# Mutations in a minibinder against a Kickxellaceae membrane protein

The target was a Kickxellaceae member of the membrane-associated proteins in eicosanoid and glutathione metabolism.

Target sequence, possibly a single domain: MSIVIGTNYVWNIVAASVLNLQAASFVWCAIKQKKRLDLPHHASVGSRETEKLSDEDNEEFTRFQTVKDSYLEYLPIVQSSVLLGGLFFPKVSAYASLGYIVGRLLYSIGYIKSGPDGKKLGDALICPSIITLFGATFYGSIKALGFV

Starting binder sequence: GKKLKKKIKKKKHKKNIKKLKKILKIFEKIAAKITKLATKIIKKQGKKVEKSGDEDDLFELIMEINLATAVIGHFQFHIGLIEILIQNEQAQLN

The predicted pose of the binder on its target:
Amino acid sequence: MSIVIGTNYVWNIVAASVLNLQAASFVWCAIKQKKRLDLPHHASVGSRETEKLSDEDNEEFTRFQTVKDSYLEYLPIVQSSVLLGGLFFPKVSAYASLGYIVGRLLYSIGYIKSGPDGKKLGDALICPSIITLFGATFYGSIKALGFV
Amino acid sequence: GKKLKKKIKKKKHKKNIKKLKKILKIFEKIAAKITKLATKIIKKQGKKVEKSGDEDDLFELIMEINLATAVIGHFQFHIGLIEILIQNEQAQLN
Repeated sequence: MSIVIGTNYVWNIVAASVLNLQAASFVWCAIKQKKRLDLPHHASVGSRETEKLSDEDNEEFTRFQTVKDSYLEYLPIVQSSVLLGGLFFPKVSAYASLGYIVGRLLYSIGYIKSGPDGKKLGDALICPSIITLFGATFYGSIKALGFV
Repeated sequence: GKKLKKKIKKKKHKKNIKKLKKILKIFEKIAAKITKLATKIIKKQGKKVEKSGDEDDLFELIMEINLATAVIGHFQFHIGLIEILIQNEQAQLN
């Protein structure tokens, strides 16, 4: 399979741009939330600096930090798969990217509001989306190399 | 036959170019709005740092600059990619 970059690839570019905006939004929200709790910038979940927090404030801090960290941990893999998978299967990767974008929003809102149990709806959308993105990239690469 | 297929293909490329240019304009507008918003946020935080001299306020300013630079830079990169898509479609008109 030769790689031809058609006009449908623009939707993969749109998805990558939206993912970056989402990531930046959650990082910024986590920074502002930390400042609202009067925590120093180096404070982390479970650190000495958080011992002054009430149980409610510490839980809120933990939720914001977890959402931000989870998004940043997956971002490089997802971004590369969106743009690389789009080279082979632009429509499939674009739809999976949309699923991931929506799934991450649901994960984040649910987790912040309800803790670990609140992320389940988001996970149900994130997981199939990641599998599709990674699979499209992997299968496209193998096919381009001539193994299938 | 063959002449009609060429006209249809050429018309399709012109439609694609128009679509891509519309999306490009949206990206440019969004990038400009993000730049204005980021500038406003950074200026406000910069005044807070000047008044307080607080290390934590300075760190927040640095992070806001880093986030703005990353987002704006990625939008400009993606604008460049869309421009390449337009050039590819234009090349196929000949």

All structures and effects on binding described here were predicted by computation, and none was measured in a laboratory.

## L20I/E89I

The mutant L20I/E89I was predicted to bind more weakly than the starting design, which remained the parent, meaning the best design so far. On binder helix 1, I20 lay against target T7 and V10 just as leucine had, and on helix 2, I89 kept the glutamate's contact with T7. Farther away, binder F27 lost touch with target I13. Isoleucine branches close to the backbone and suits a helix less well than either original residue, which may have disturbed the packing.

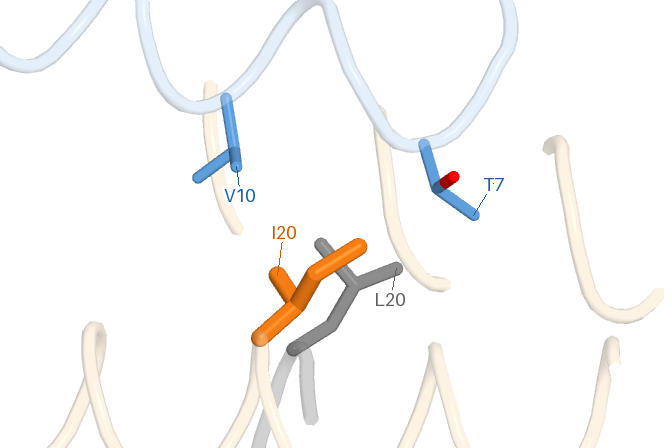
L20I beside target T7 and V10, with the old side chain in gray, the new one in orange and target residues in blue. Each close-up shows one of several predicted models, with close polar atoms joined by dashes; only those that persist from model to model count as bonds in the text.

## N16Q

Computed binding went down with N16Q, and the mutation was dropped. The asparagine on helix 1 had rested against target T7; glutamine kept that contact and added a hydrogen bond. The contacts therefore did not explain the loss, although the longer, more flexible side chain may have been costlier to hold in place.

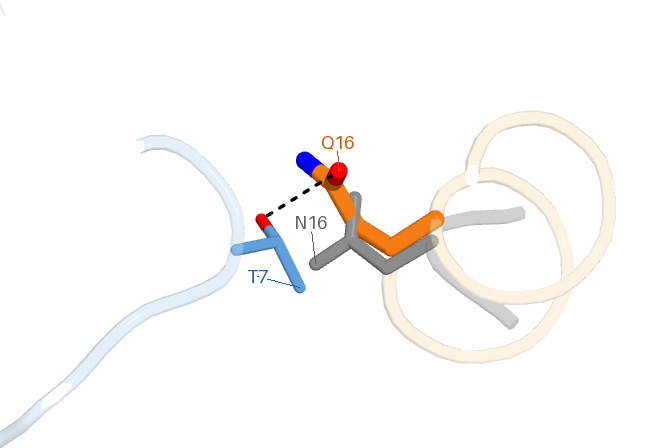
N16Q next to target T7.

## F27P/E64W

F27P/E64W was strongly disfavored by the calculation. In the parent, F27 on helix 1 covered target I13, V14 and S17, while E64 on helix 2 leaned on target W28. The mutant could not be placed reliably on the target and was discarded. Proline lacks the backbone amide hydrogen that a helix relies on, making it the likelier cause, but this pair did not separate the two effects.

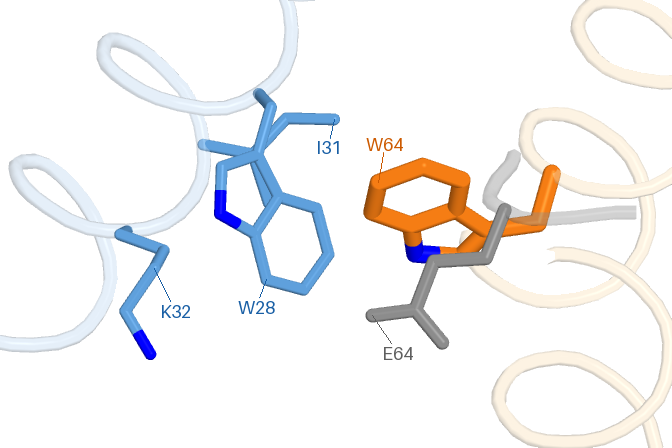
E64W with target W28, I31 and K32.

## K19F/E60L

The modelled interface improved with K19F/E60L, which became the parent. On helix 1, K19 had touched only target W11, whereas the phenylalanine reached T7 and V10 as well. On helix 2, E60 had contacted target I31 and K35 and formed a salt bridge with K32; leucine merely grazed I31. Elsewhere, binder E89 exchanged packing against target T7 for a hydrogen bond, and binder I23 lost target W11. An aromatic ring over this largely nonpolar patch plausibly outweighed the lost salt bridge, though neither mutation was tested alone.

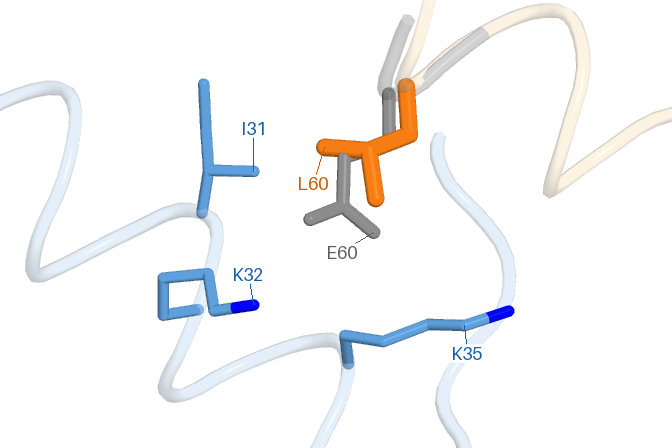
E60L alongside target I31, K32 and K35.

## L20D/I34L/D56L

With L20D/I34L/D56L, computed binding fell sharply, and the parent was retained. Binder L20 had sat against target T7 and V10, binder I34 had brushed target L21, and D56 on helix 2 had hydrogen-bonded to target H41. No trustworthy arrangement emerged for the mutant complex. Putting a charge beside a valine and removing a histidine's polar partner could each have been costly.

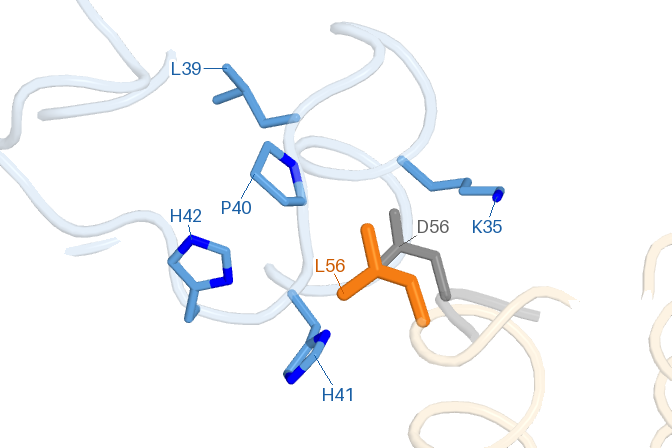
D56L laid onto the parent's pose, near target K35, L39, P40, H41 and H42.

## N16D/H74N

The calculation favored N16D/H74N, and both mutations were carried forward. Binder D16 stayed against target T7 and gained a hydrogen bond to it, without the extra length of glutamine. On helix 2, N74 still touched target N20 but lacked the hydrogen bond made by histidine. The gain could have come from the short acceptor at 16, a better fit of the smaller residue at 74, or both.

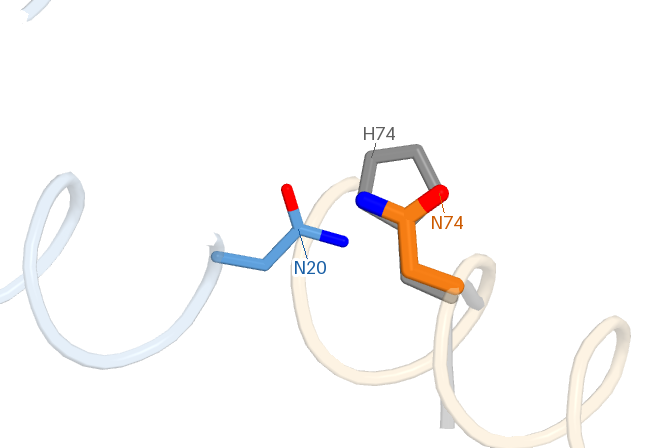
H74N next to target N20.

## F27H

F27H was predicted to bind more tightly and became the next parent. Histidine gave up the phenylalanine's contact with target I13, kept V14 and S17, and formed a hydrogen bond to S17. Binder I41 and F75 picked up contacts with target W28 and S17, respectively, while binder I82 lost target V10. As a single mutation, F27H could be credited directly. The likely reason was that histidine preserved a flat ring for packing while giving the serine hydroxyl a partner.

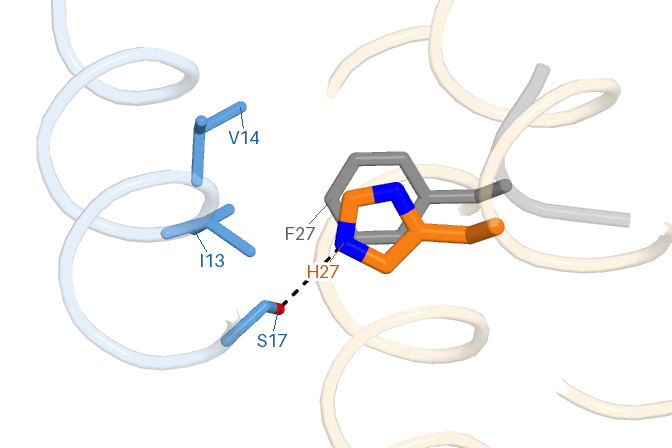
F27H with target I13, V14 and S17.

## D16N/F59E/M63D

Computed binding went up with D16N/F59E/M63D, which replaced the parent. The restored N16 kept the hydrogen bond to target T7, so that bond did not require a charge. On helix 2, F59 had lain against target H41, whereas E59 only skimmed H41 and H42. Binder M63 had touched target I31, but D63 instead met H41 and hydrogen-bonded to it.

Binder D56 also rearranged, trading a hydrogen bond to target H41 for packing against it and bonds to the side chain and backbone of H42. A close approach of like charges between binder K48 and target K35 disappeared, as did the contact of binder L67 with target W28. Together, these changes suggested that the target's histidine loop suited short acidic partners.

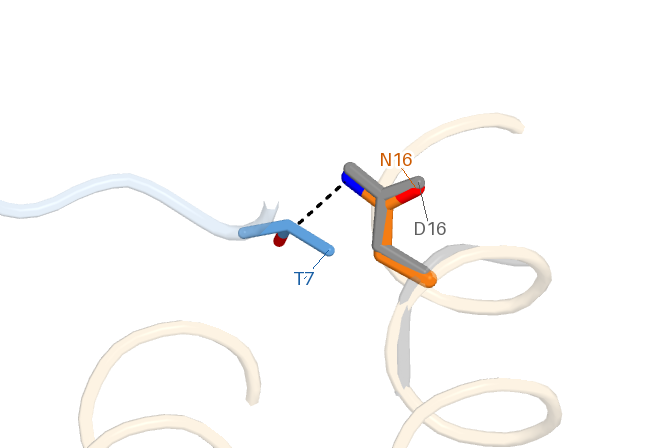
D16N beside target T7.

## I41L/E64K

I41L/E64K left computed binding about the same and was not kept. Binder positions 41 on helix 1 and 64 on helix 2 touched target W28 both before and after. K64 brought a positive charge near target K35, but any repulsion was apparently small or offset.

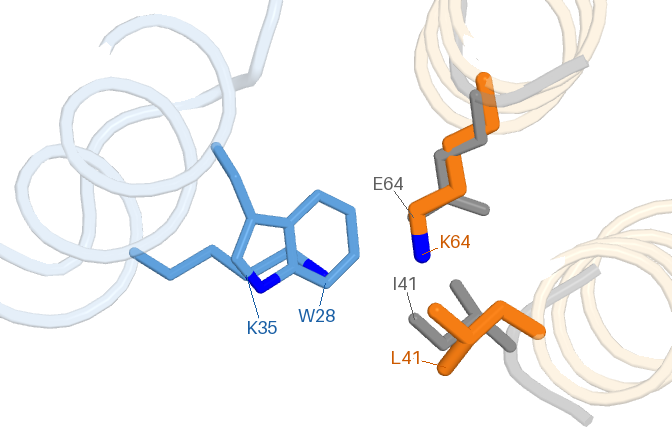
E64K and I41L near target W28 and K35.

## I23N/H27T

The modelled interface deteriorated severely with I23N/H27T, so the parent stayed. On helix 1, N23 still met target V10, but now offered a polar amide to a nonpolar side chain. T27 made no lasting contact, losing the histidine's packing and hydrogen bond with target S17. New contacts from binder F19 to target T7 and V10 did not compensate. Threonine was probably too short to replace the ring, and the mismatch at 23 may have contributed too.

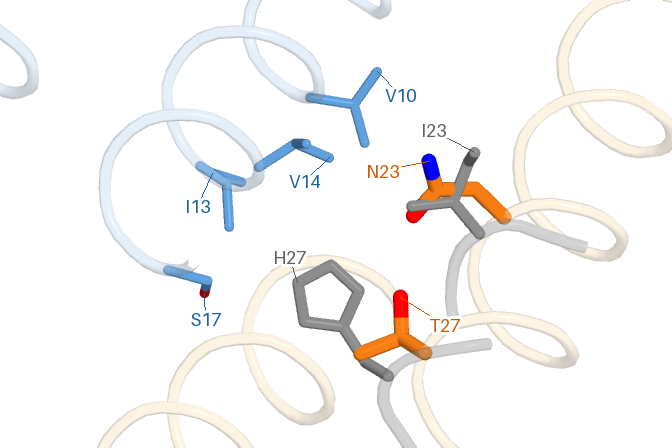
I23N and H27T with target V10, I13, V14 and S17.

## E64W/L67I/F75L

The calculation neither favored nor disfavored E64W/L67I/F75L, and these helix 2 mutations were set aside. Binder W64 kept target W28 and added I31, while binder L37 also reached W28. In exchange, binder I67 held target V27 but lost A24, and binder D63 lost its packing against target H41. Leucine at binder position 75 only brushed target S17, where phenylalanine had covered S17 and L21. Gains and losses may have cancelled. The tolerance of W64 here also pointed to proline as the problem in F27P/E64W.

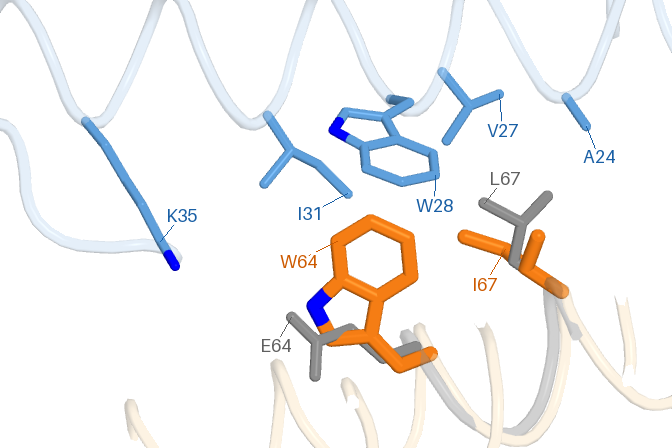
L67I and E64W among target A24, V27, W28, I31 and K35.

## N74R

N74R was predicted to bind about as tightly as the parent and was not adopted. In this parent, N74 both touched and hydrogen-bonded to target N20. Arginine did the same and extended to target L75, while the backbone of binder V71 gained a bond to target N20. The position seemed to accept polar side chains of quite different lengths.

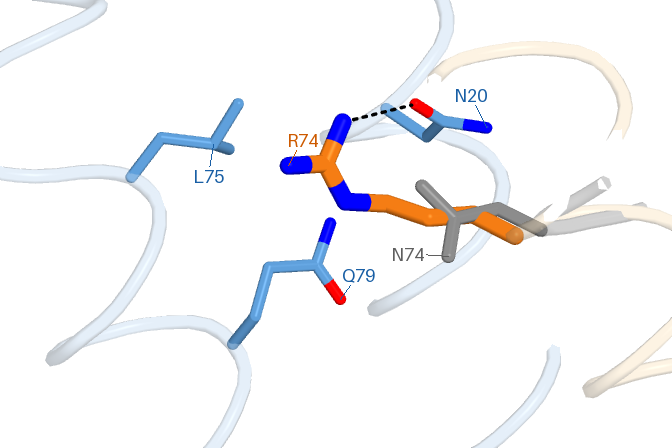
N74R with target N20, L75 and Q79.

## G1S

G1S made no appreciable difference to computed binding, and the parent stood. Neither glycine nor serine, in the loop at the binder's amino terminus, had a persistent contact with the target.

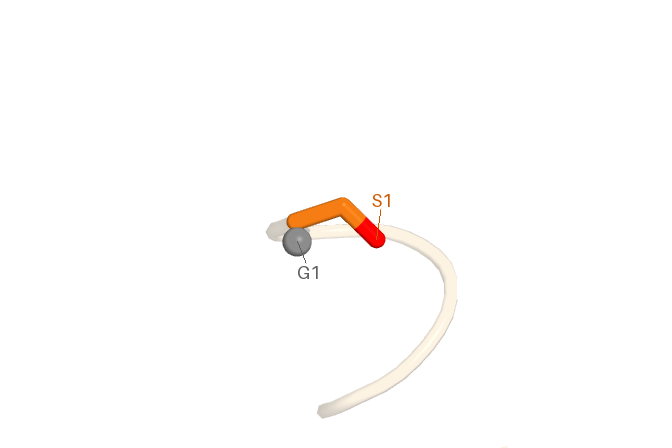
G1S, with no target residue close enough to be drawn.

## E64A

The modelled interface held level with E64A, which was not carried forward. Binder E64 had rested on target W28, and alanine scarcely reached it. Trimming a side chain to alanine tests what it contributes, and this glutamate apparently contributed little, consistent with the neutral mutants containing lysine or tryptophan there.

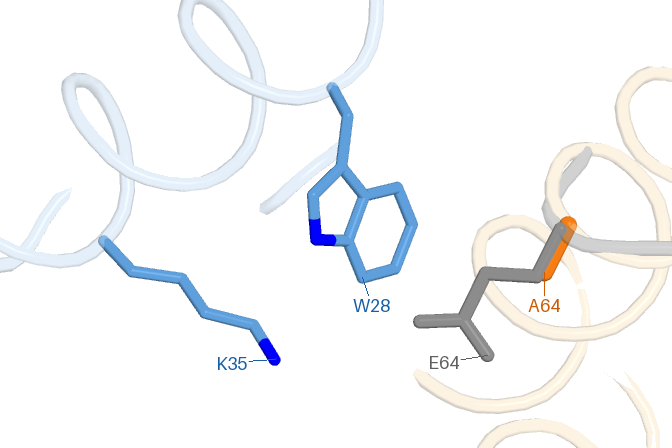
E64A near target W28 and K35.

## I41N/L60Y

Computed binding was essentially unchanged by I41N/L60Y, so the parent remained. Binder N41 kept the isoleucine's contact with target W28. Binder L60 had touched target I31 and H41; tyrosine added K34, K35 and P40, plus a hydrogen bond to the backbone of L39. Binder Q45 bonded to target K35, and binder E59 and L67 met target H41 and W28, respectively, but binder D56 lost its bond to the target's H42 backbone. That loss, or the polar residue at 41, may have offset the broader footprint.

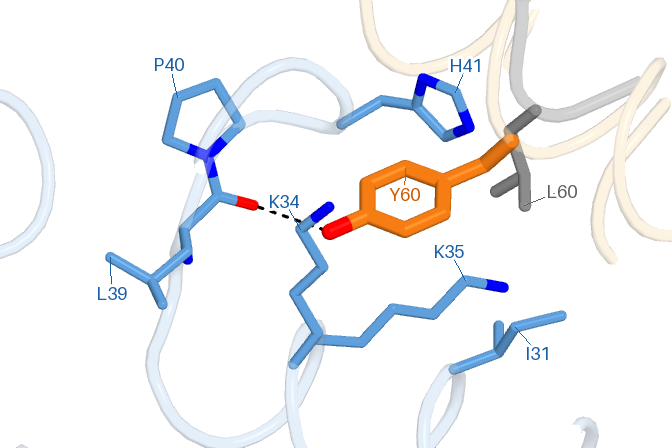
L60Y among target I31, K34, K35, L39, P40 and H41.

## L67M/G73Q

The calculation was indifferent to L67M/G73Q, and neither mutation was kept. On helix 2, methionine touched target A24 and V27 as leucine had, and position 73 made no stable target contact in either form. Binder D63 lost its packing against target H41 without evident net cost.

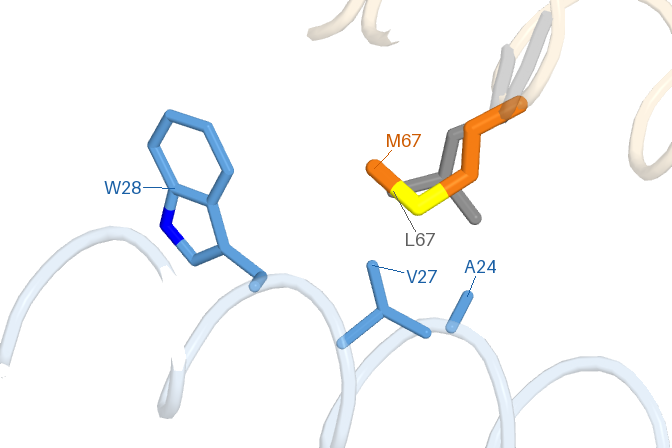
L67M beside target A24, V27 and W28.

## K19F/F27H/F59E/E60L/M63D/H74N

The best design overall was the parent produced by D16N/F59E/M63D. It differed from the start by K19F/F27H/F59E/E60L/M63D/H74N, position 16 having returned to asparagine. It was predicted to bind far more tightly than the starting design, with a confidently modelled interface.

Final binder sequence: GKKLKKKIKKKKHKKNIKFLKKILKIHEKIAAKITKLATKIIKKQGKKVEKSGDEDDLELLIDEINLATAVIGNFQFHIGLIEILIQNEQAQLN

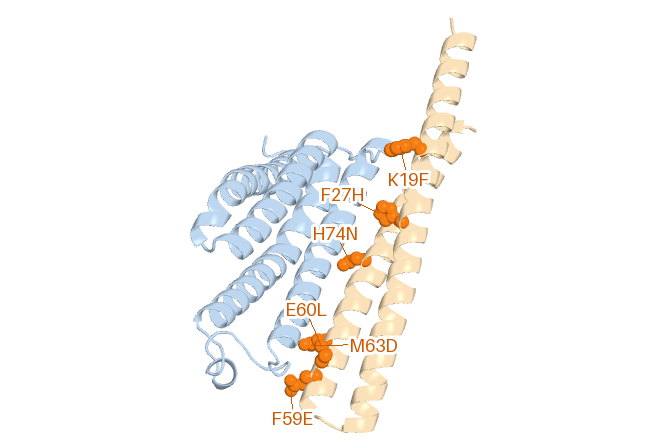
The whole final complex, with the target in pale blue, the binder in pale orange and side chains that differ from the start as orange spheres.

## What the predictions favored against this target

The predictions favored nonpolar packing along the target helix from Y9 to I13, supplied by binder F19, L20, I23, L81, I82 and L85. Farther along, binder F75 met target L21, binder L67 met A24 and V27, and binder I41 and L60 met target W28 and I31.

The favored design also paired the target's polar groups with hydrogen-bonding side chains: binder N16 and E89 for target T7, binder H27 and H78 for target S17, binder N74 for target N20, and binder D56 and D63 for the loop carrying target H41 and H42. Histidine at 27 had the clearest support, since the other gains came in combinations and several contact positions were never varied.

Binder positions 41, 64, 67 and 74 tolerated substitution, and extra contacts alone did not ensure better computed binding. The predictions argued against glutamine at 16 and, from combined mutations, against paired isoleucines at 20 and 89, charged or polar residues at 20 and 23, proline or threonine at 27, and a nonpolar replacement for D56.